# Designing a minibinder for an MmcQ/YjbR family protein

How can a small helical binder cover exposed aromatic and aliphatic side chains while accommodating the charged ones around them? That is the problem posed by this site on an MmcQ/YjbR family DNA-binding protein from Leucobacter triazinivorans.

Target: MLVSDTLHSPRCANEPFDRAFRTDTLRRPAVTPHPPLVAAVDENWLQQAADRLPGAVLTRKPEWEALTLTVGGRLFGMYGADNLGRLILTMKGDPLENEALRQEFAEIVPGYYANKQHWNSVLLERATFSAERLGEMLEESYTLVFGRLTKKLQAELRDSR

Starting binder: NKKEKIEAFKKAIQTPEPKEAFREYLKNPPGFDPVSKYMDDDDLQEPIIDILKELAKELKAEE

Co-folded model of the target and the binder:
């Protein structure tokens, strides 16, 4: 395959929303048909996300029937059911970006179990955007929570490997 | 001071009015967020989740 035009259009090296679903996405481990996020986002996926984030810890919290992601002892993600039994991932975000996400995705709602301005919940059983995009949202949540830690702790966590 | 904040919070939610506000919050009504002022305090995050999870179980059992 030597067609240079597909190289212009997709911009795959620089643009995260290149959605050449019909050809290139079939070569990824992605499924056809395109299942909800709940098929990809499990404890292993959460652990892999935590492994990429300095000082992040995934913990089973049976008293909450949830998995939690913390950094410096502060929550940046909570995975579990809402009060209606819907599986959600709840994450911190900038209030303006949180509102924009809710306008773009019907499956993103104001956060359960958290401040609704600063936290969103993703309905994993209905959301069909990529797990990679969910990972980006989770990393943004981590960054916001990390930024509220003391400067000493931030330095310690940056230096750990 | 952290202990005092947590104890004040626990005492406040034992009365009917705050408890009912938290129960209504779990129904996720538009624009209603009685939790926000407490959740900006990182020291109250876990106590708030504890009570919300307990109330969510109560609401589910009522259905």

Every structure and effect here is computed, not measured. All mutations are in the binder, and each design is compared with the baseline, the best so far. Mutations carry forward only when their design becomes the baseline.

## Design 1

Do tyrosine 25 to tryptophan and glutamine 45 to leucine leave affinity intact? Tyr25 hydrogen-bonds to the target backbone at Gly111 and Ala114, and Gln45 at Leu75.

Prediction: Yes, it is about the same, and the baseline stays. Trp25 lies against target Tyr112 and Tyr113, and Leu45 against Leu75, Ala114 and Trp119. Nonpolar contact may offset the lost hydrogen bonds.

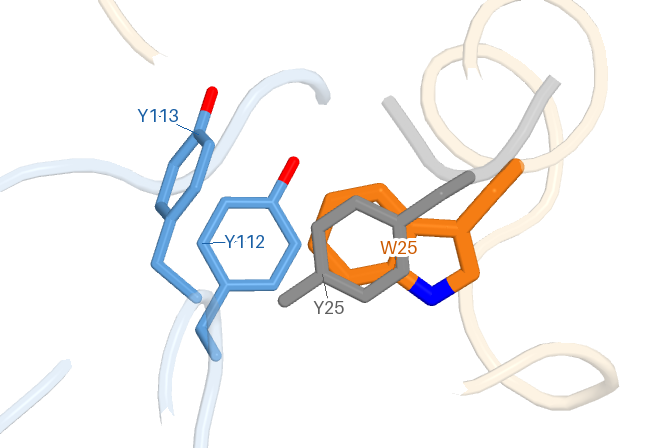
Tyrosine 25 to tryptophan, overlaid near target Tyr112 and Tyr113, with the old side chain gray, the new orange and the target blue. In every panel, a dashed line is a polar contact in that particular model; some don't hold up in repeat predictions, and the text doesn't count them.

## Design 2

Do aspartate 33 to glutamate and lysine 53 to histidine weaken or strengthen binding? Loop residue Asp33 grazes target Lys116; Lys53, in helix 3, rests on target Trp64 and Tyr113.

Prediction: They weaken it greatly. No reliable binding arrangement emerges. Histidine may lack the reach of lysine's flexible chain.

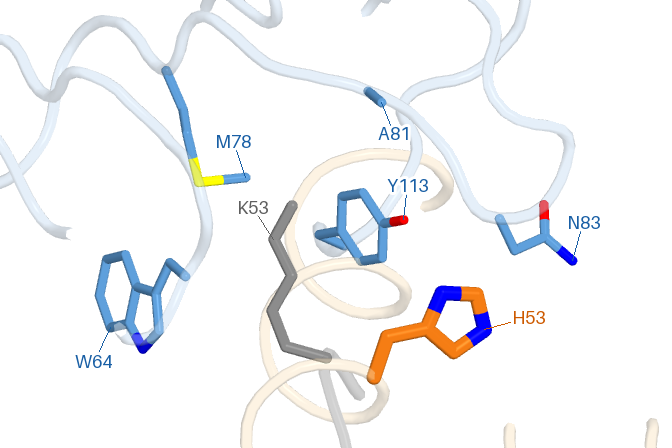
Lysine 53 to histidine, overlaid on the earlier pose near target Trp64 and Tyr113.

## Design 3

Could you tell me whether isoleucine 49 to arginine and glutamate 63 to isoleucine hurt the interaction? Ile49 contacts target Trp64 and Met78; the binder's Glu63 has no lasting partner.

Prediction: Yes, they likely hurt it, and the binder's placement is uncertain. Burying a charge on this nonpolar patch is a plausible cost.

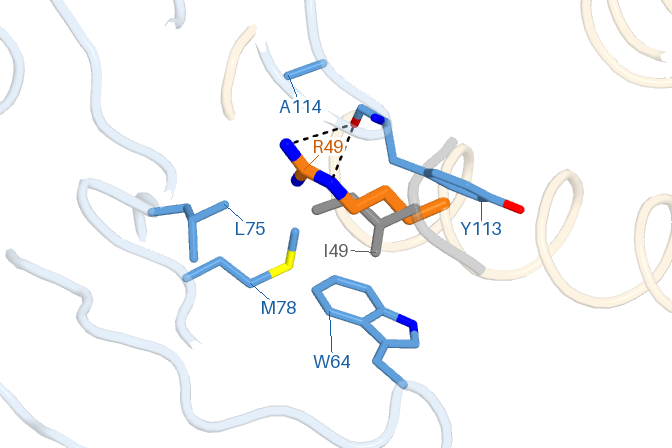
Isoleucine 49 to arginine, near target Trp64 and Met78.

## Design 4

Does affinity survive isoleucine 49 to valine and lysine 53 to tyrosine? Both original residues lean on target Trp64.

Prediction: No, it drops sharply, with no dependable pose. Valine may underfill its space, or tyrosine's ring may crowd the target's aromatics.

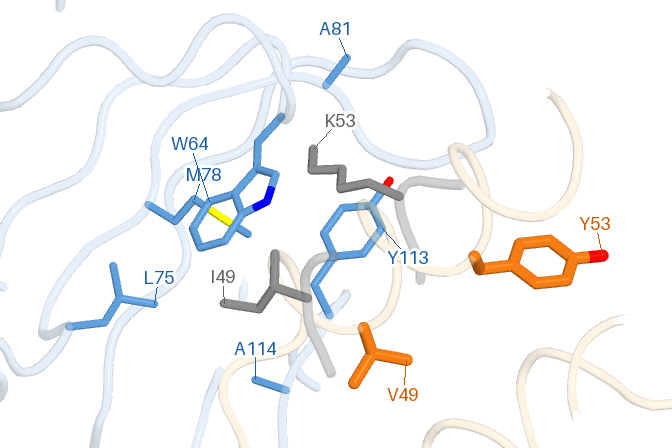
Isoleucine 49 to valine and lysine 53 to tyrosine, overlaid on the earlier pose near target Trp64 and Tyr113.

## Design 5

Do aspartate 50 to tyrosine and leucine 59 to threonine weaken or strengthen binding? Asp50 hydrogen-bonds to target Trp64; Leu59 makes no steady contact.

Prediction: They weaken it. Tyr50 only brushes Trp64, and binder Glu46 loses its salt bridge to target Lys61. The missing polar links may be responsible.

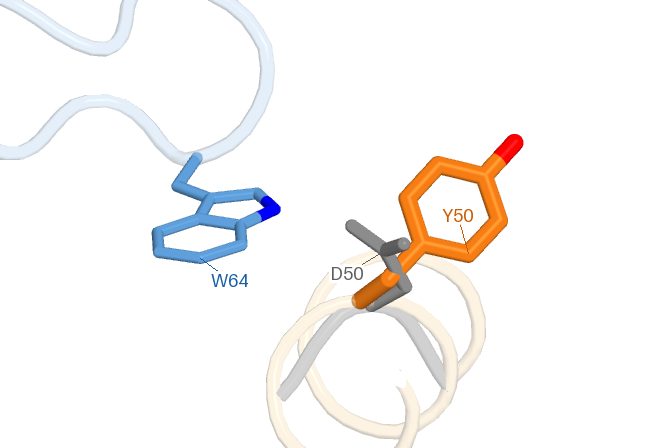
Aspartate 50 to tyrosine, beside target Trp64.

## Design 6

Are proline 30 to aspartate and glutamine 45 to methionine likely to hurt? Loop residue Pro30 has no regular partner; Gln45 bonds to target Leu75's backbone.

Prediction: No, they should help, and this becomes the baseline. The binder shifts, and Met45 meets target Leu75, Ala114 and Trp119, a patch that suits a nonpolar chain. Leu45 reaches the same residues in design 1 without an overall gain, so methionine's flexibility or Asp30 may contribute.

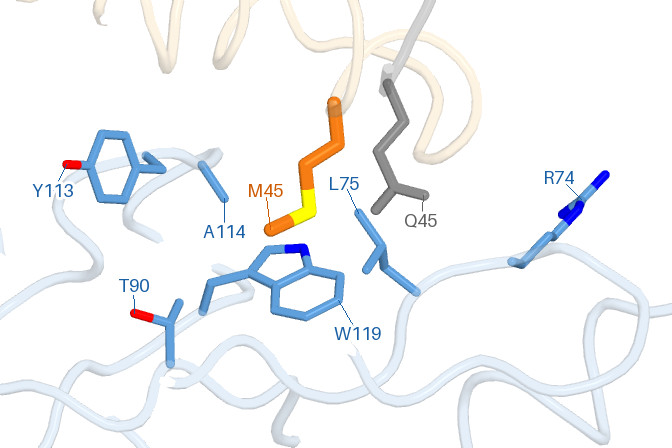
Glutamine 45 to methionine, near target Leu75, Ala114 and Trp119.

## Design 7

Do leucine 26 to glutamine and lysine 53 to leucine leave affinity intact? Leu26, in helix 2, touches target Asn83; Lys53 hydrogen-bonds to target Trp64, Ala81 and Tyr113.

Prediction: It actually increases, giving a new baseline. Gln26 hydrogen-bonds to target Asn83 and Tyr113, while Leu53 keeps contact with Trp64 and Tyr113. The pose shifts, bringing binder Phe22 and Tyr25 onto Tyr113. Glutamine's amide may suit this polar edge.

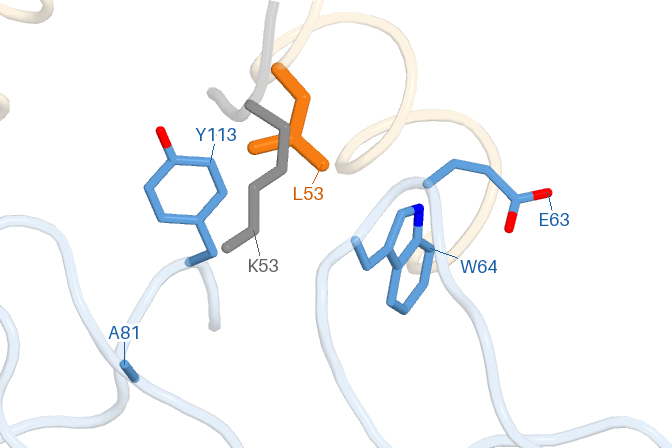
Lysine 53 to leucine, near target Trp64 and Tyr113.

## Design 8

Do proline 29 to methionine and serine 36 to threonine weaken or strengthen binding? In the loop, Pro29 sits against target Leu84 and Tyr112, and Ser36 hydrogen-bonds with Asn115 and Lys116.

Prediction: They weaken it greatly. Met29 touches more of the target, adding Asp82 and Asn83, but Thr36 loses the Lys116 bond. Losing proline's rigidity may also loosen the loop.

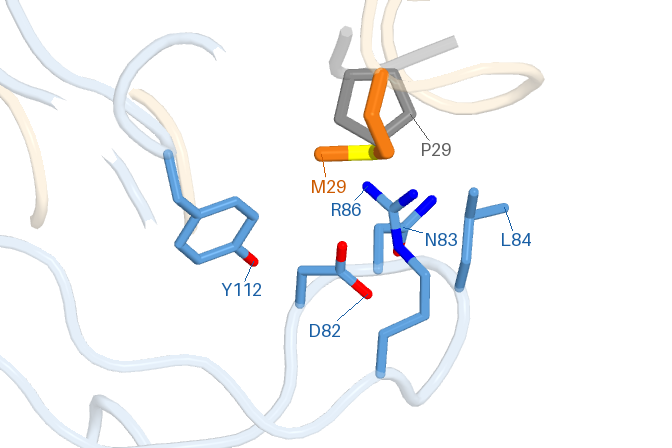
Proline 29 to methionine, near target Asp82, Asn83, Leu84 and Tyr112.

## Design 9

Could you say whether phenylalanine 22 to methionine, proline 29 to isoleucine, aspartate 30 to methionine and valine 35 to proline hurt the interaction? The originals contact target Tyr113, Leu84, Arg86 and Ala114, respectively.

Prediction: Yes, they likely hurt it badly, leaving the pose unresolved. Methionine cannot keep Asp30's salt bridge to Arg86, and relocating a proline may reshape the loop.

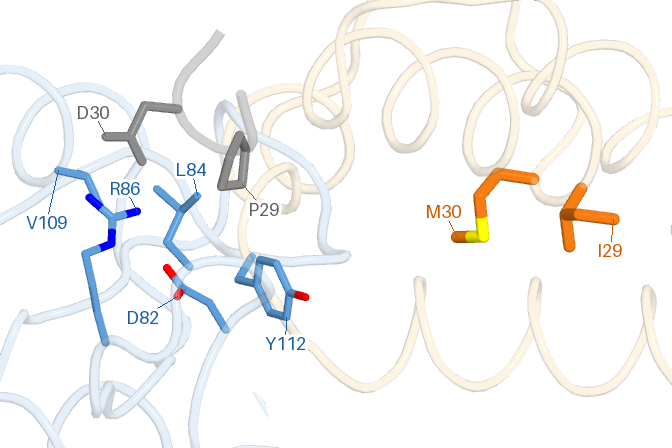
Proline 29 to isoleucine and aspartate 30 to methionine, overlaid on the earlier pose near target Leu84, Arg86 and Tyr112.

## Design 10

Does affinity withstand tyrosine 25 to arginine, lysine 27 to methionine, aspartate 42 to serine and glutamate 46 to arginine? Tyr25 engages target Tyr113, Lys27 skims Leu84, Asp42 pairs with Lys92 and Arg148, and Glu46 touches Trp64 and Leu75.

Prediction: No, it falls steeply, and no convincing complex forms. Removing acids and adding arginines probably clashes with the site's positive charges.

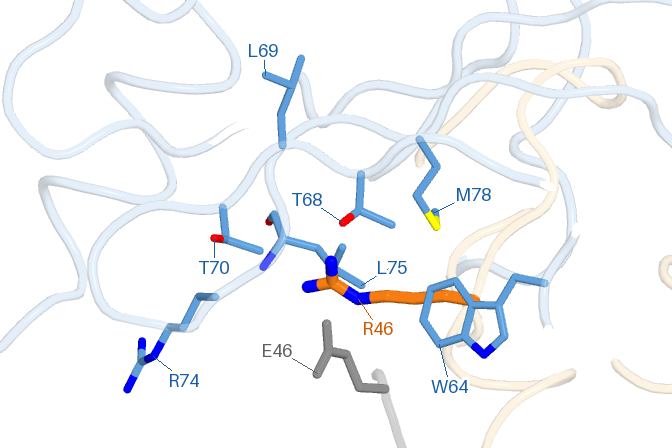
Glutamate 46 to arginine, overlaid on the earlier pose near target Trp64, Arg74 and Leu75.

## Design 11

Do isoleucine 6 to leucine, aspartate 43 to glutamate, isoleucine 48 to leucine and leucine 53 to lysine weaken or strengthen binding? Ile6 and Ile48 lack steady target contacts, Asp43 pairs with target Arg74, and Leu53 touches Trp64 and Tyr113.

Prediction: They strengthen it, and this becomes the baseline. Glu43 and Lys53 keep those partners, and binder Glu46 regains its salt bridge to target Lys61. Leucine's preference for helices may help, but no mutation earns individual credit.

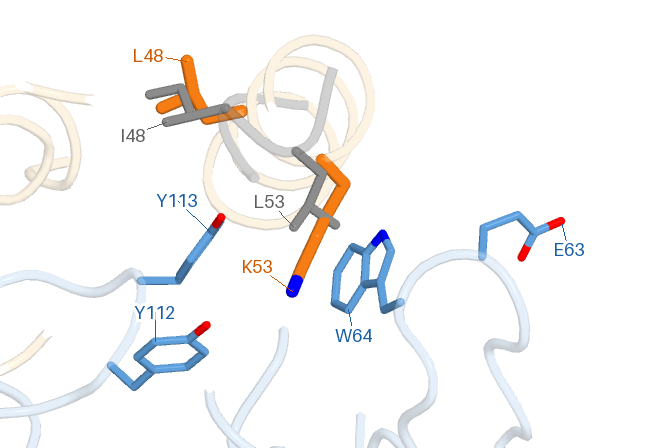
Leucine 53 to lysine and isoleucine 48 to leucine, with target Trp64 and Tyr113.

## Design 12

Would glutamine 26 to leucine and alanine 56 to glutamine hurt the interaction? Gln26 hydrogen-bonds to target Asn83 and Tyr113; Ala56, in helix 3, just reaches Tyr113.

Prediction: Yes, they likely hurt it severely. Gln56 bonds to Tyr113, but position 26 loses its side-chain hydrogen bonds, and binder Phe22 and Tyr25 stop resting on that ring. The exchange appears unfavorable.

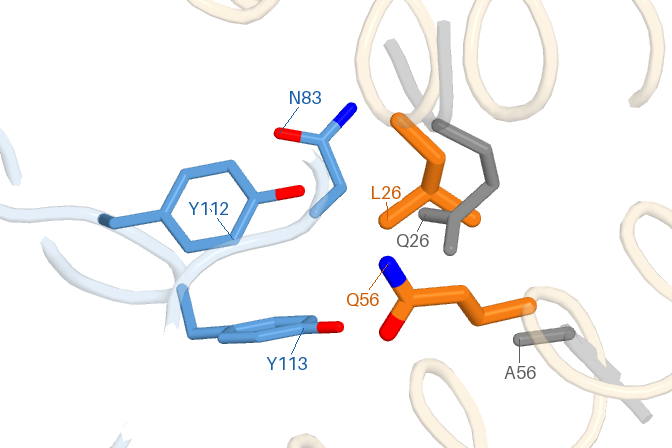
Glutamine 26 to leucine and alanine 56 to glutamine, near target Asn83 and Tyr113.

## Design 13

Does glutamine 26 to leucine leave affinity intact when paired with valine 35 to isoleucine? Gln26 bonds to target Asn83 and Tyr113; Val35 grazes Tyr113.

Prediction: No, it drops sharply. Leu26 and Ile35 both contact Tyr113, but binder Phe22 and Tyr25 again lose their seat on it. The repetition suggests Gln26 organizes this region.

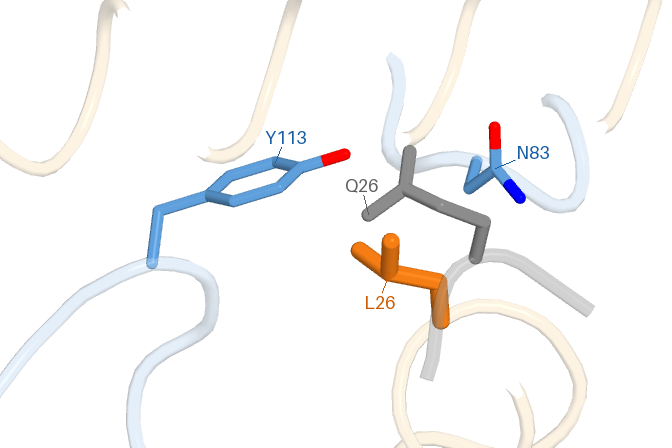
Glutamine 26 to leucine, near target Asn83 and Tyr113.

## Design 14

Do methionine 45 to serine, isoleucine 49 to leucine, leucine 52 to valine and lysine 57 to arginine weaken or strengthen binding? Met45 covers target Leu75, Met78, Ala114 and Trp119; Ile49 and Leu52 touch Tyr113; Lys57 skims target Glu63.

Prediction: They weaken it greatly. Ser45 has no lasting contact and Leu49 leaves Tyr113. Lost nonpolar coverage probably outweighs Arg57's new bond to the target's Glu63 backbone.

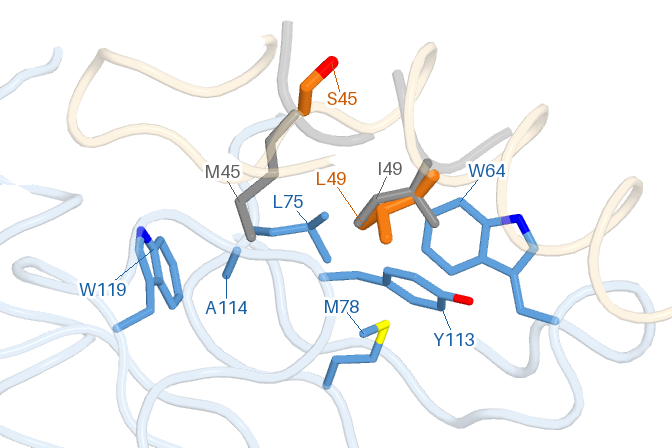
Methionine 45 to serine and isoleucine 49 to leucine, near target Leu75, Met78, Tyr113 and Trp119.

## Design 15

May I ask whether proline 29 to methionine, leucine 52 to methionine, alanine 56 to glutamate and lysine 57 to glutamate hurt the interaction? Pro29 contacts target Leu84 and Tyr112, Leu52 rests on Tyr113, and Ala56 and Lys57 make only glancing contacts.

Prediction: Yes, they likely hurt it considerably. Both methionines keep the old partners and Glu56 bonds to target Tyr112 and Tyr113, but the salt bridges to Arg86 and Lys61 disappear. A looser loop or crowding at 56 could contribute.

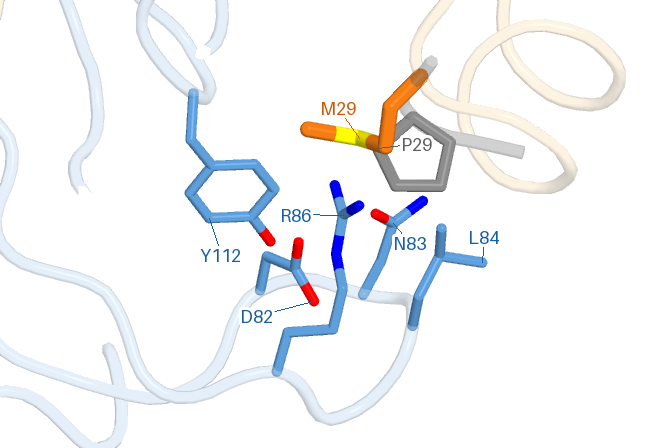
Proline 29 to methionine, near target Leu84, Arg86 and Tyr112.

## Design 16

Do valine 35 to isoleucine and alanine 56 to glutamine leave affinity intact? Both originals lightly touch target Tyr113.

Prediction: No, it falls steeply. Ile35 presses on Tyr113 and Gln56 bonds to target Asn83, while binder Met45 loses target Met78. Extra bulk may disturb the fit. Gln26 is present here, so its loss need not fully explain designs 12 and 13.

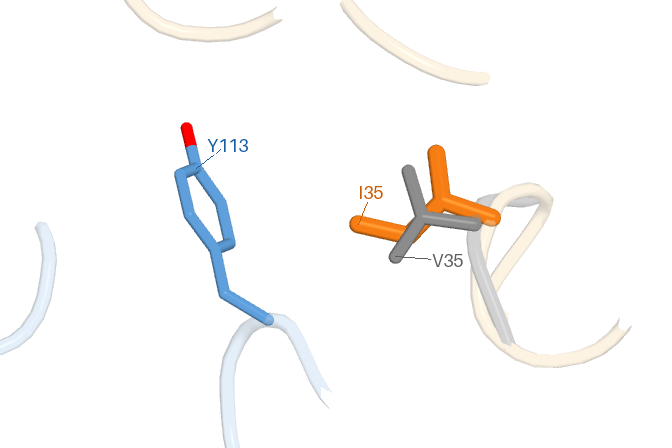
Valine 35 to isoleucine, beside target Tyr113.

## What this target wants

Design 11 is the best overall, with a confidently modelled interface and far better predicted binding than the start. It adds Leu6, Gln26, Asp30, Glu43, Met45 and Leu48.

Final binder: NKKEKLEAFKKAIQTPEPKEAFREYQKNPDGFDPVSKYMDDDELMEPLIDILKELAKELKAEE

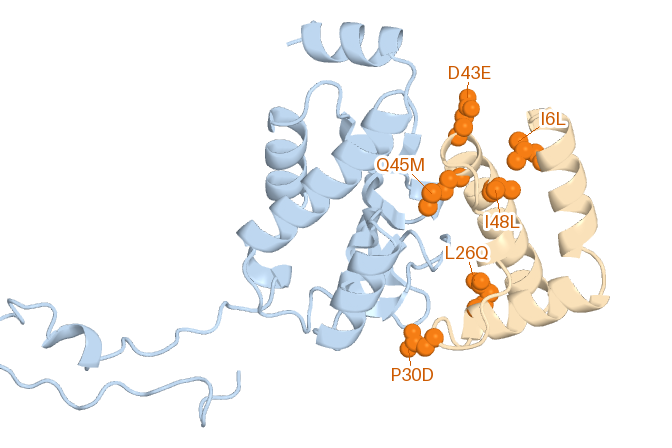
The final complex, with the target pale blue, the binder pale orange and side chains that differ from the start as orange spheres.

The predictions favor nonpolar coverage from helix 3: Met45 over target Leu75, Met78, Ala114 and Trp119, with Ile49, Leu52 and a lysine or leucine at 53 along the Trp64 and Tyr113 surface. In helix 2, they favor aromatic Phe22 and Tyr25 against target Tyr113, beside a hydrogen-bonding Gln26. Binder acids at 30, 33, 42, 43 and 46 meet target Arg86, Lys116, Lys92, Arg74 and Lys61, respectively, and Asp50 bonds to Trp64.

They disfavor designs that replace Pro29 or Ile49, put a ring at 50 or 53, shrink 45, enlarge 35 or 56, or trade interface acids for neutral or positive residues. Every mutation is tested alongside others, so these preferences remain inferences.